The starting design is a nanobody of 123 residues, modelled against an Rv3235 family protein from Nocardiopsis. The target sequence may be just one domain of that protein.

Target: MPRPHPPRRPSAIRHHRIQGAWSPRQVARLAQLTAEVLAGERTPVQVEPLLEPRPYSMLCRRAGAFRERTRPRVLRTWVHPQGPSVAEVAALIGCGRRRRVLAFRLARKDGMWVCTDLETDVGKS

Starting design: QVQLVESGGGLAKPGGSLRLSCVATGTLILIKTLGWYRQAPGKDRELVAEITILGSTNYADSVKGRFTISRDDAKNAVYLQMSDLKSEDTAVYYCNIKRWKESGPTVSEKDYWGQGTRVTVSS

Backbone model:
Amino acid sequence: MPRPHPPRRPSAIRHHRIQGAWSPRQVARLAQLTAEVLAGERTPVQVEPLLEPRPYSMLCRRAGAFRERTRPRVLRTWVHPQGPSVAEVAALIGCGRRRRVLAFRLARKDGMWVCTDLETDVGKS
Amino acid sequence: QVQLVESGGGLAKPGGSLRLSCVATGTLILIKTLGWYRQAPGKDRELVAEITILGSTNYADSVKGRFTISRDDAKNAVYLQMSDLKSEDTAVYYCNIKRWKESGPTVSEKDYWGQGTRVTVSS
């Protein structure tokens, strides 16, 4: 059986946290990672540091809900600023032939940007 | 074939209130924003208020603090509560829904518009 020591590193997902201002690349990265969880291409724990508990729980419940074996693509993002420390992002996601909308809210907390709300058009039944 | 039906316009006195309603019929997918625009005679159509699917809002400076946008997802409706009305608020008000549209390698917007509801504020 393996001896699971936590890997010795400064952060489990150092490239996945959004830091500083909202760069388009970092916003697209967050959208891509969460879309991958929804498509079943990424485990939710890999993105946990980027989300508060409530949106993380929603994401866990909907992991794989896109029901596509094609890796999703972020086609477009749109940022709606709500002040210096809060923004809403909408992302159009392509997954095979299907199109989905992912929306999330980013807030600056303790010097870092974190997702505080997440909604998608999947799993509404 | 999405249709938007506005109601609630009419005549108001300065300082008065009106509530505009817009109900969407048909299949509406990939929504980006819902909102209200207005056009006074001889002027360009301008954004009044918009709301996103997570509830983030944007208001024209001229209506901040006086107008409130809201939505009711169960009814596919968007509302504009107008308070402290002024003569400069006189216009035709249009309901707008923007959705994402993919066209080959590009992503753009498609707008749906209502036919408009007139608001007149007489001094």
């Amino acid at each position: 059986m393996p001896r699971p020591h936590p890997p010795r590193r400064p952060s489990a997902i150092r490239h996945h946290r959004i830091q500083g201002a909202w760069s388009p690349r970092q916003v697209a990265r967050l959208a891509q990672l969460t879309a991958e969880v929804l498509a079943g291409e990424r485990t939710p724990v890999q993105v946990e540091p980027l989300l508060e508990p409530r949106p993380y729980s929603m994401l866990c419940r909907r992991a794989g809900a896109f029901r596509e074996r094609t890796r999703p693509r972020v086609l477009r993002t749109w940022v709606h600023p709500q002040g210096p420390s809060v923004a809403e992002v909408a992302a159009l996601i392509g997954c095979g032939r299907r199109r989905r909308v992912l929306a999330f809210r980013l807030a600056r907390k303790d010097g870092m940007w974190v997702c505080t709300d997440l909604e998608t058009d999947v799993g509404k039944s | 074939q999405v249709q938007l039906v506005e109601s609630g316009g009419g005549l108001a006195k300065p300082g008065g209130s009106l509530r505009l309603s817009c109900v969407a019929t048909g299949t509406l997918i990939l929504i980006k924003t819902l909102g209200w625009y207005r056009q006074a005679p001889g002027k360009d159509r301008e954004l009044v208020a918009e709301i996103t699917i997570l509830g983030s809002t944007n208001y024209a400076d001229s209506v901040k603090g006086r107008f409130t946008i809201s939505r009711d997802d169960a009814k596919n409706a968007v509302y504009l509560q107008m308070s402290d009305l002024k003569s400069e608020d006189t216009a035709v008000y249009y309901c707008n829904i923007k959705r994402w549209k993919e066209s080959g390698p590009t992503v753009s917007e498609k707008d749906y518009w209502g036919q408009g509801t007139r608001v007149t504020v007489s001094s």

All structures and binding effects here are predicted by computer, and none has been measured in a laboratory. Residues are numbered sequentially along each chain, without an antibody numbering scheme.

The binder's three CDR loops lie against the target's strands. CDR1 rests on target Trp78 and the patch around Leu92 and Val101. CDR2 forms hydrogen bonds with target Glu88 and Arg105, while CDR3 reaches target Arg76, Trp78, Leu92 and Arg99.

The first round changes Ile53→Arg in CDR2, where the isoleucine rests against target Ala103. The variant ranks lower than the starting design. It has no reliable placement on the target, so any explanation is an inference: a long, charged side chain may be a poor partner for alanine's methyl group.

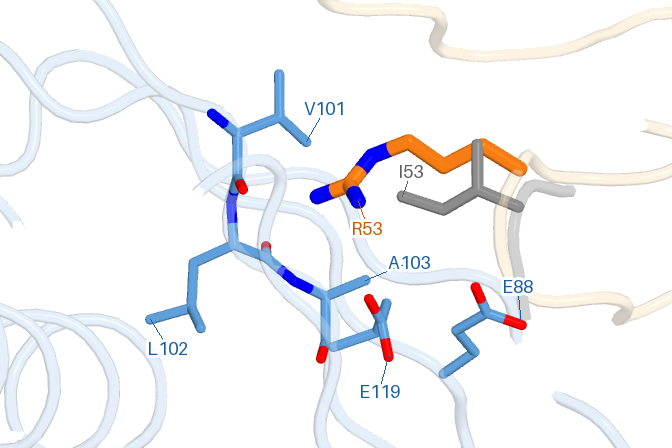
Ile53→Arg overlaid on the earlier pose near target Glu88, Ala103 and Glu119, with the old side chain gray, the new one orange and target residues blue. Each close-up shows one of several predicted models, with close polar atoms joined by dashes; the text goes by what most predictions agree on, which may be fewer bonds.

Round two tries Glu102→Ser in CDR3. The glutamate lies against target Arg99 and forms a salt bridge with it. This change is predicted to impair binding, and the pose becomes uncertain. Serine is short and neutral, so the lost charge pairing is a likely cause.

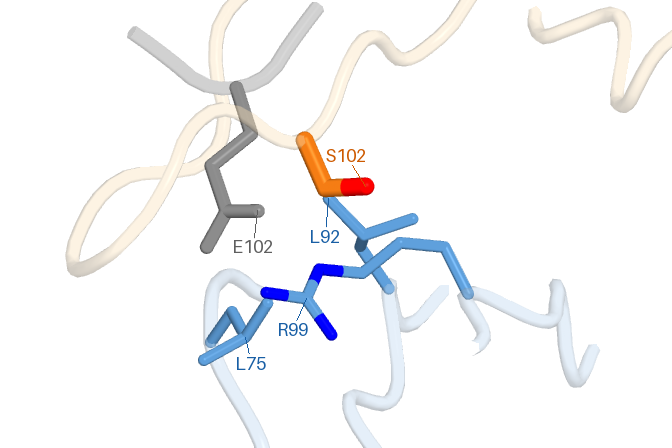
Glu102→Ser overlaid on the earlier pose, with target Leu92 and Arg99.

Next comes Leu54→Ala in CDR2. The leucine touches target Glu88, Ala103, Phe104, Arg105, Asp117 and Glu119, and its backbone hydrogen-bonds to Glu88 and Arg105. The alanine variant ranks worse, with no dependable pose. Alanine could keep the backbone bonds, which suggests that leucine's bulk is what is missed.

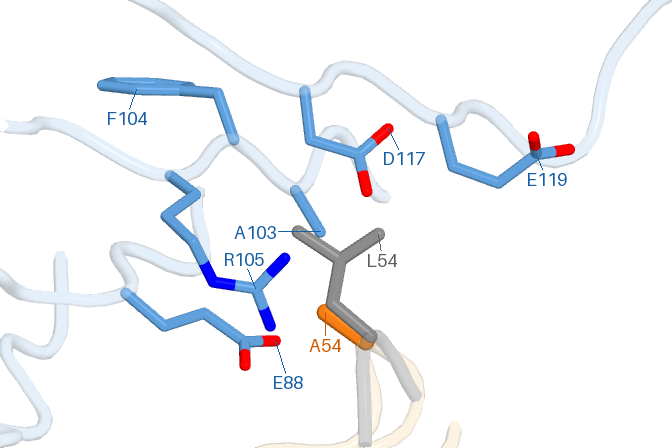
Leu54→Ala overlaid on the earlier pose, among target Glu88, Ala103, Phe104 and Arg105.

In round four the change is Leu30→Val, at a CDR1 residue nestled against target Leu92, Arg99, Arg100 and Val101. The result is inferior by the score, and its placement is unclear. Valine is also hydrophobic but is a carbon shorter, so it may not reach the patch.

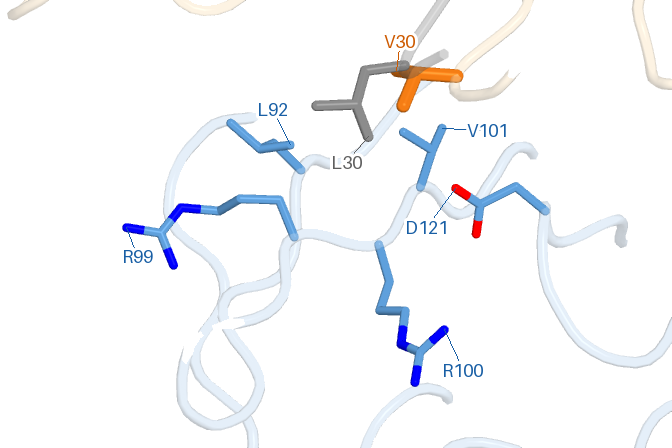
Leu30→Val beside target Leu92, Arg99, Arg100 and Val101.

Leu30→Ile tests the same contacts with a side chain of leucine's size. It ranks below the starting design, again without a settled pose, so size alone cannot explain both results. Valine and isoleucine both branch next to the backbone, and this spot may prefer leucine's more distant branch.

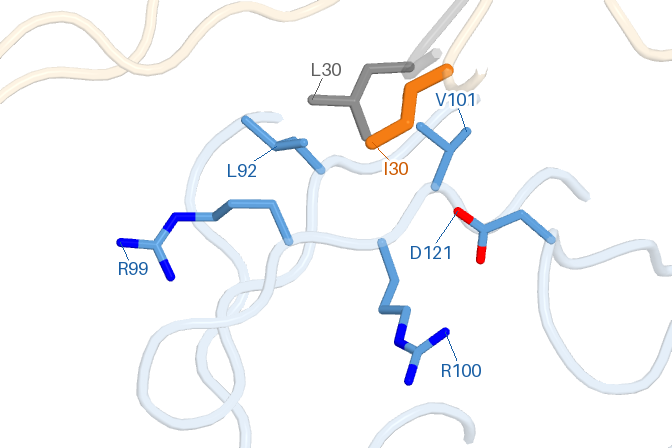
Leu30→Ile overlaid on the earlier pose, with target Leu92, Arg99 and Val101.

Round six makes Glu102→Arg, replacing the binder's salt-bridge partner for target Arg99. Binding is predicted to suffer, and no trustworthy pose emerges. As with serine, the negative charge is gone, and now two positive side chains may also repel each other.

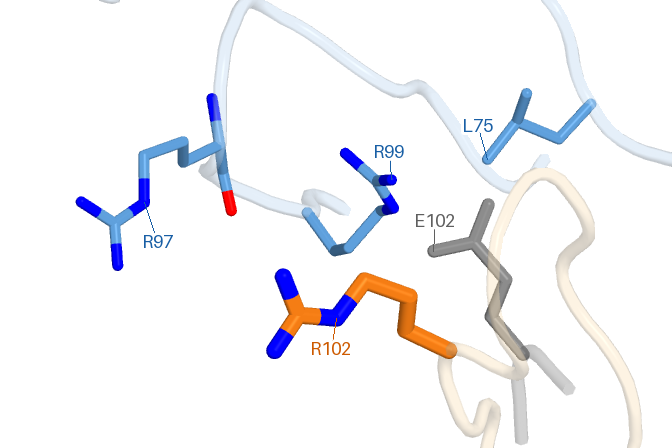
Glu102→Arg overlaid on the earlier pose, near target Arg97 and Arg99.

Ser56→Thr follows in CDR2. The serine touches target Gln82 and Glu88 and hydrogen-bonds to Glu88 and Arg105. Threonine ranks worse and leaves the binder's position in doubt. It keeps the hydroxyl, so its extra methyl group may crowd this polar cluster or turn the hydroxyl away.

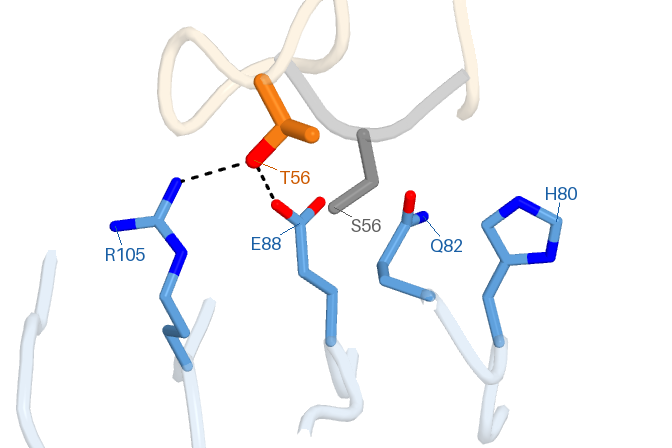
Ser56→Thr with target Gln82, Glu88 and Arg105.

With Ile53→Gly, round eight removes the binder side chain that rests on target Ala103. The design ranks lower and cannot be placed with confidence. Glycine, like arginine, fails to supply a compact hydrophobic contact, and it may loosen CDR2 as well.

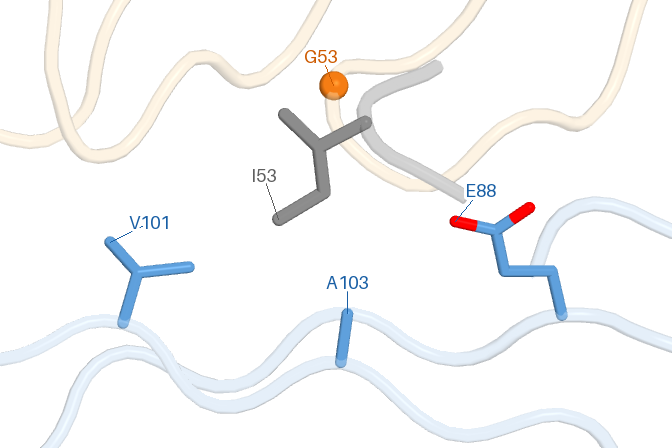
Ile53→Gly overlaid on the earlier pose, near target Val101 and Ala103.

Round nine changes Ile31→Tyr in CDR1, where the isoleucine only grazes target Val101. The tyrosine variant is inferior by the score and has no clear pose. So slight a contact does not explain the result, though a large ring might disturb the loop's shape.

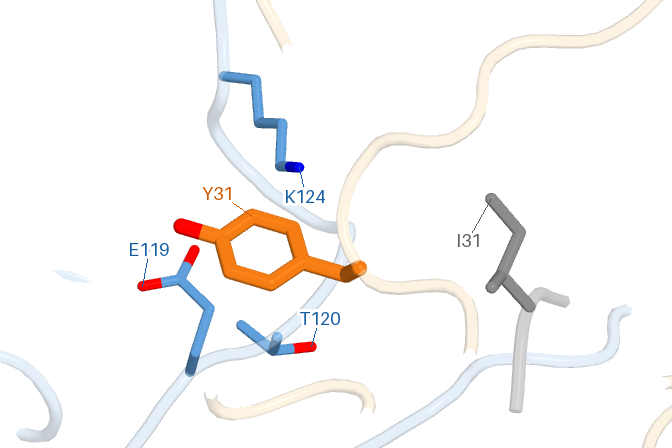
Ile31→Tyr overlaid on the earlier pose, near target Glu119, Thr120 and Lys124.

Round ten makes Lys101→Arg in CDR3, where the lysine has no consistent contact with the target. The variant ranks far higher and becomes the current lead. Binder Arg101 now forms a backbone hydrogen bond to target Arg99, as do binder Gly104 and Thr106, and binder Ser56 gains a hydrogen bond to target Gln82. Meanwhile, binder Glu102 stops packing against target Arg99, and binder Val107 loses its backbone bond to target Arg76.

Both lysine and arginine are positive, and either could form a backbone bond. The benefit therefore seems indirect, perhaps because arginine favors a CDR3 shape that presents its backbone to the target.

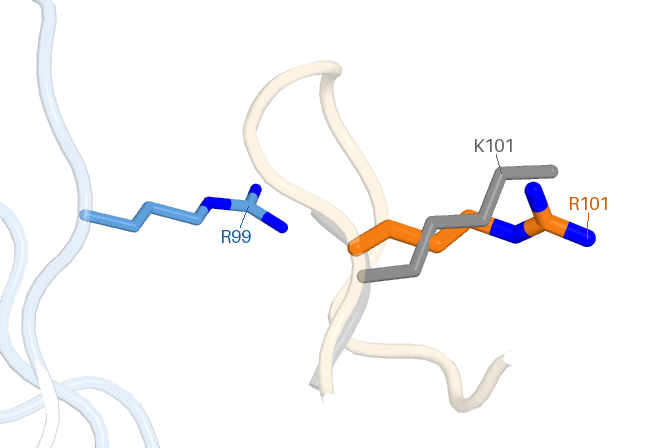
Lys101→Arg with target Arg99, the old binder overlaid on the new pose.

With Arg101 carried forward, round eleven repeats Ile53→Arg. The binder's isoleucine now touches target Glu119 as well as Ala103. The variant ranks far below the current lead and lacks a reliable pose. The nearby glutamate might seem a good partner for arginine, but apparently it cannot make up for the lost hydrophobic fit.

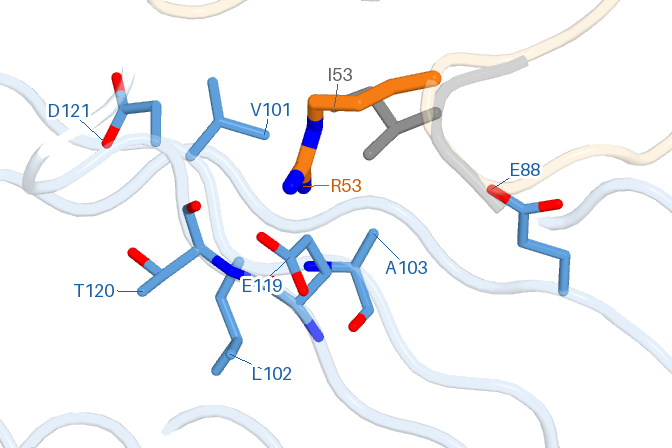
Ile53→Arg overlaid on the earlier pose, among target Glu88, Ala103, Glu119 and Asp121.

Ile53→Thr puts a smaller, polar residue in place of that same contact with target Ala103 and Glu119. It is predicted to impair binding severely, and the placement is uncertain. Threonine keeps isoleucine's branching, so the results with arginine, glycine and threonine together point to a need for nonpolar bulk.

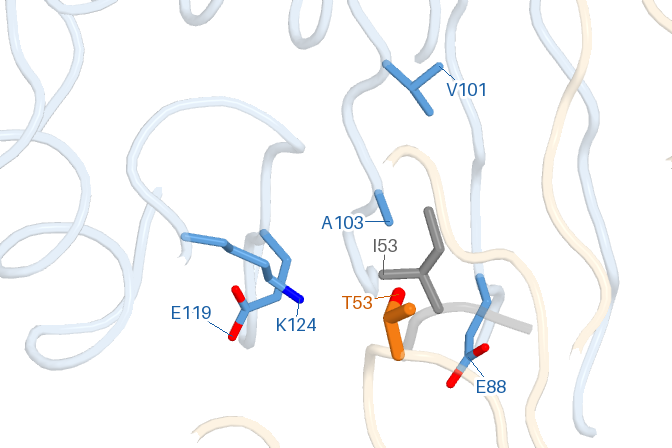
Ile53→Thr near target Val101, Ala103 and Glu119.

Round thirteen tries Trp100→Arg in CDR3, where the tryptophan lies against target Arg76 and Leu92. This ranks much worse, and the binder finds no convincing position. A flat aromatic ring suits both a leucine and the face of an arginine. The replacement probably gives up that packing while bringing like charges together.

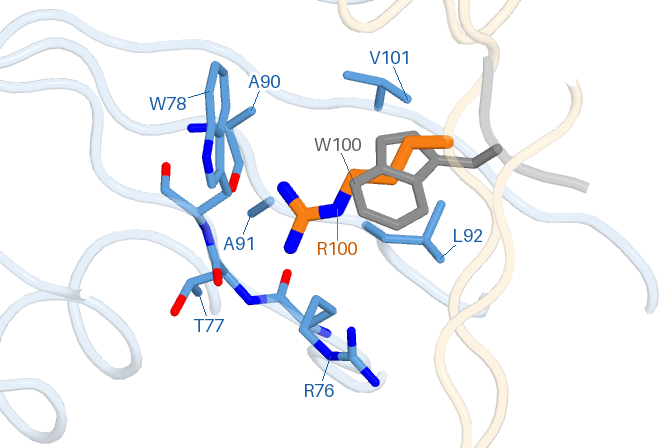
Trp100→Arg overlaid on the earlier pose, with target Arg76, Trp78 and Leu92.

Further along CDR3, Val107→Pro replaces another residue that contacts target Arg76 and Leu92. The variant is superior by the score and takes over as the current lead. The pose shifts, and the proline only brushes target Arg76 and Trp78. Binder Leu30 moves from target Arg99 and Arg100 onto Trp78, binder Lys32 trades target Trp78 for His80, and binder Leu54 gains contact with target Asp117.

Proline touches so little that its effect probably comes through the loop: its ring restricts the backbone and may steady CDR3 in a shape that suits the new pose.

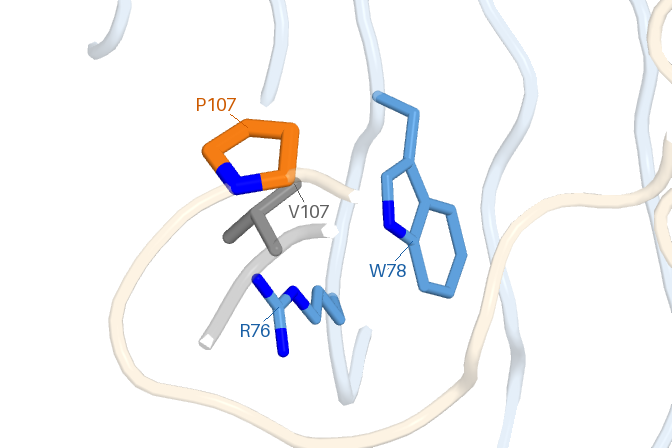
Val107→Pro with target Arg76 and Trp78, the old binder overlaid on the new pose.

Building on Arg101 and Pro107, round fifteen revisits Glu102→Arg. The binder's glutamate now rests on target Leu92 and makes a backbone hydrogen bond to target Arg76. The change ranks far lower, with no dependable pose. There is no salt bridge to break this time, but a negative charge may still suit this arginine-rich surface much better than a positive one.

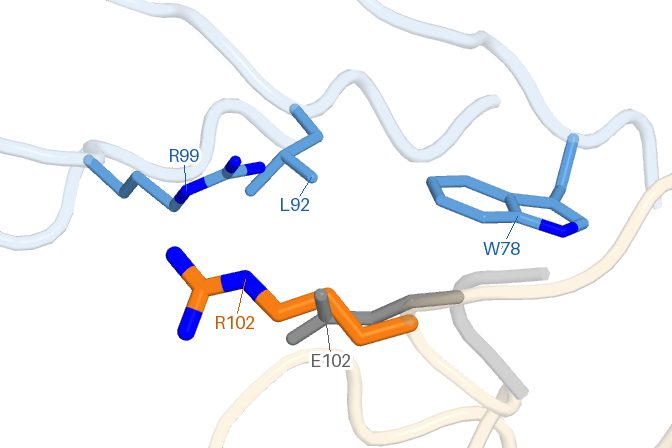
Glu102→Arg overlaid on the earlier pose, near target Trp78, Leu92 and Arg99.

Next is Arg101→Tyr, at a binder residue whose backbone now hydrogen-bonds to target Trp78. The variant is far inferior by the score, and its pose is unresolved. Tyrosine could form the same bond, so the contacts do not explain the drop. Arginine outranks both lysine and tyrosine here, possibly through its effect on loop shape.

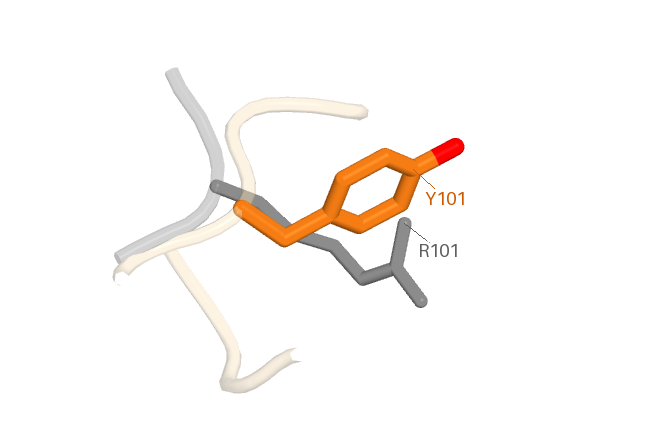
Arg101→Tyr overlaid on the earlier pose, with no target residue close enough to draw.

Round seventeen makes Glu102→Pro, at the binder residue that meets target Arg76 and Leu92. Predicted binding is much poorer, and no firm placement is found. Like serine and arginine, proline removes the negative charge. It also lacks a backbone NH and may bend the loop just where it bonds to the target.

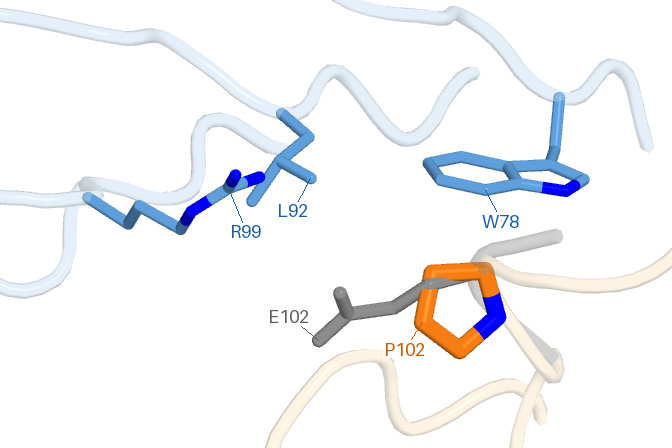
Glu102→Pro overlaid on the earlier pose, with target Trp78, Leu92 and Arg99.

Gly104→Gln adds a side chain at a CDR3 position whose backbone hydrogen-bonds to target Arg76. It ranks far worse than the current lead. The glutamine makes no lasting contact with the target, so that bond is lost. Glycine can adopt backbone angles that other residues find costly, and the loop may need that freedom here.

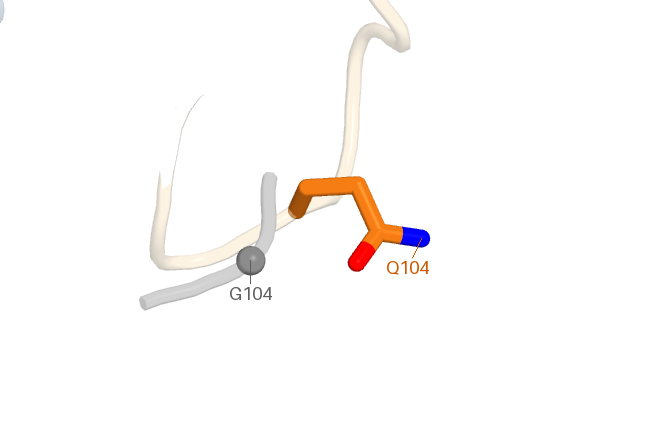
Gly104→Gln, the old binder overlaid on the new pose, with no target residue close enough to draw.

The best design overall carries Lys101→Arg and Val107→Pro. It ranks far above the start, and its interface is predicted with confidence.

Final design: QVQLVESGGGLAKPGGSLRLSCVATGTLILIKTLGWYRQAPGKDRELVAEITILGSTNYADSVKGRFTISRDDAKNAVYLQMSDLKSEDTAVYYCNIKRWRESGPTPSEKDYWGQGTRVTVSS

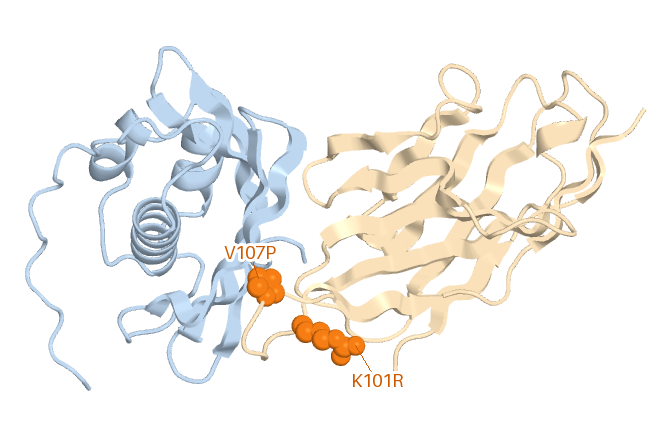
The whole final complex, with the target pale blue, the binder pale orange and the side chains that differ from the start as orange spheres.

Against this target, the predictions favor a binder that pairs close side-chain packing with backbone hydrogen bonds to the strands. In CDR2, they favor Leu54 filling the patch around target Ala103 and Arg105, a nonpolar Ile53 beside it, and a small Ser56 bonding to target Glu88 and Arg105. In CDR1, they favor Leu30 against target Trp78 and Val101, with isoleucine preferred to tyrosine at position 31. Other modelled contacts go untested: binder Thr52 with target Glu88, binder Lys32 with target His80, and a salt bridge from framework Asp73 to target Lys124.

In CDR3, the predictions favor an aromatic Trp100 against target Trp78, with the backbones of Arg101, an acidic Glu102 and a flexible Gly104 bonding to target Trp78 and Arg76. Arg101 and Pro107 both appear to help by shaping this loop. The changes to avoid are trimming Leu54, losing nonpolar bulk at binder position 53, branching next to the backbone at 30 or 56, positive charge at 100 or 102, proline at 102, and glutamine at 104.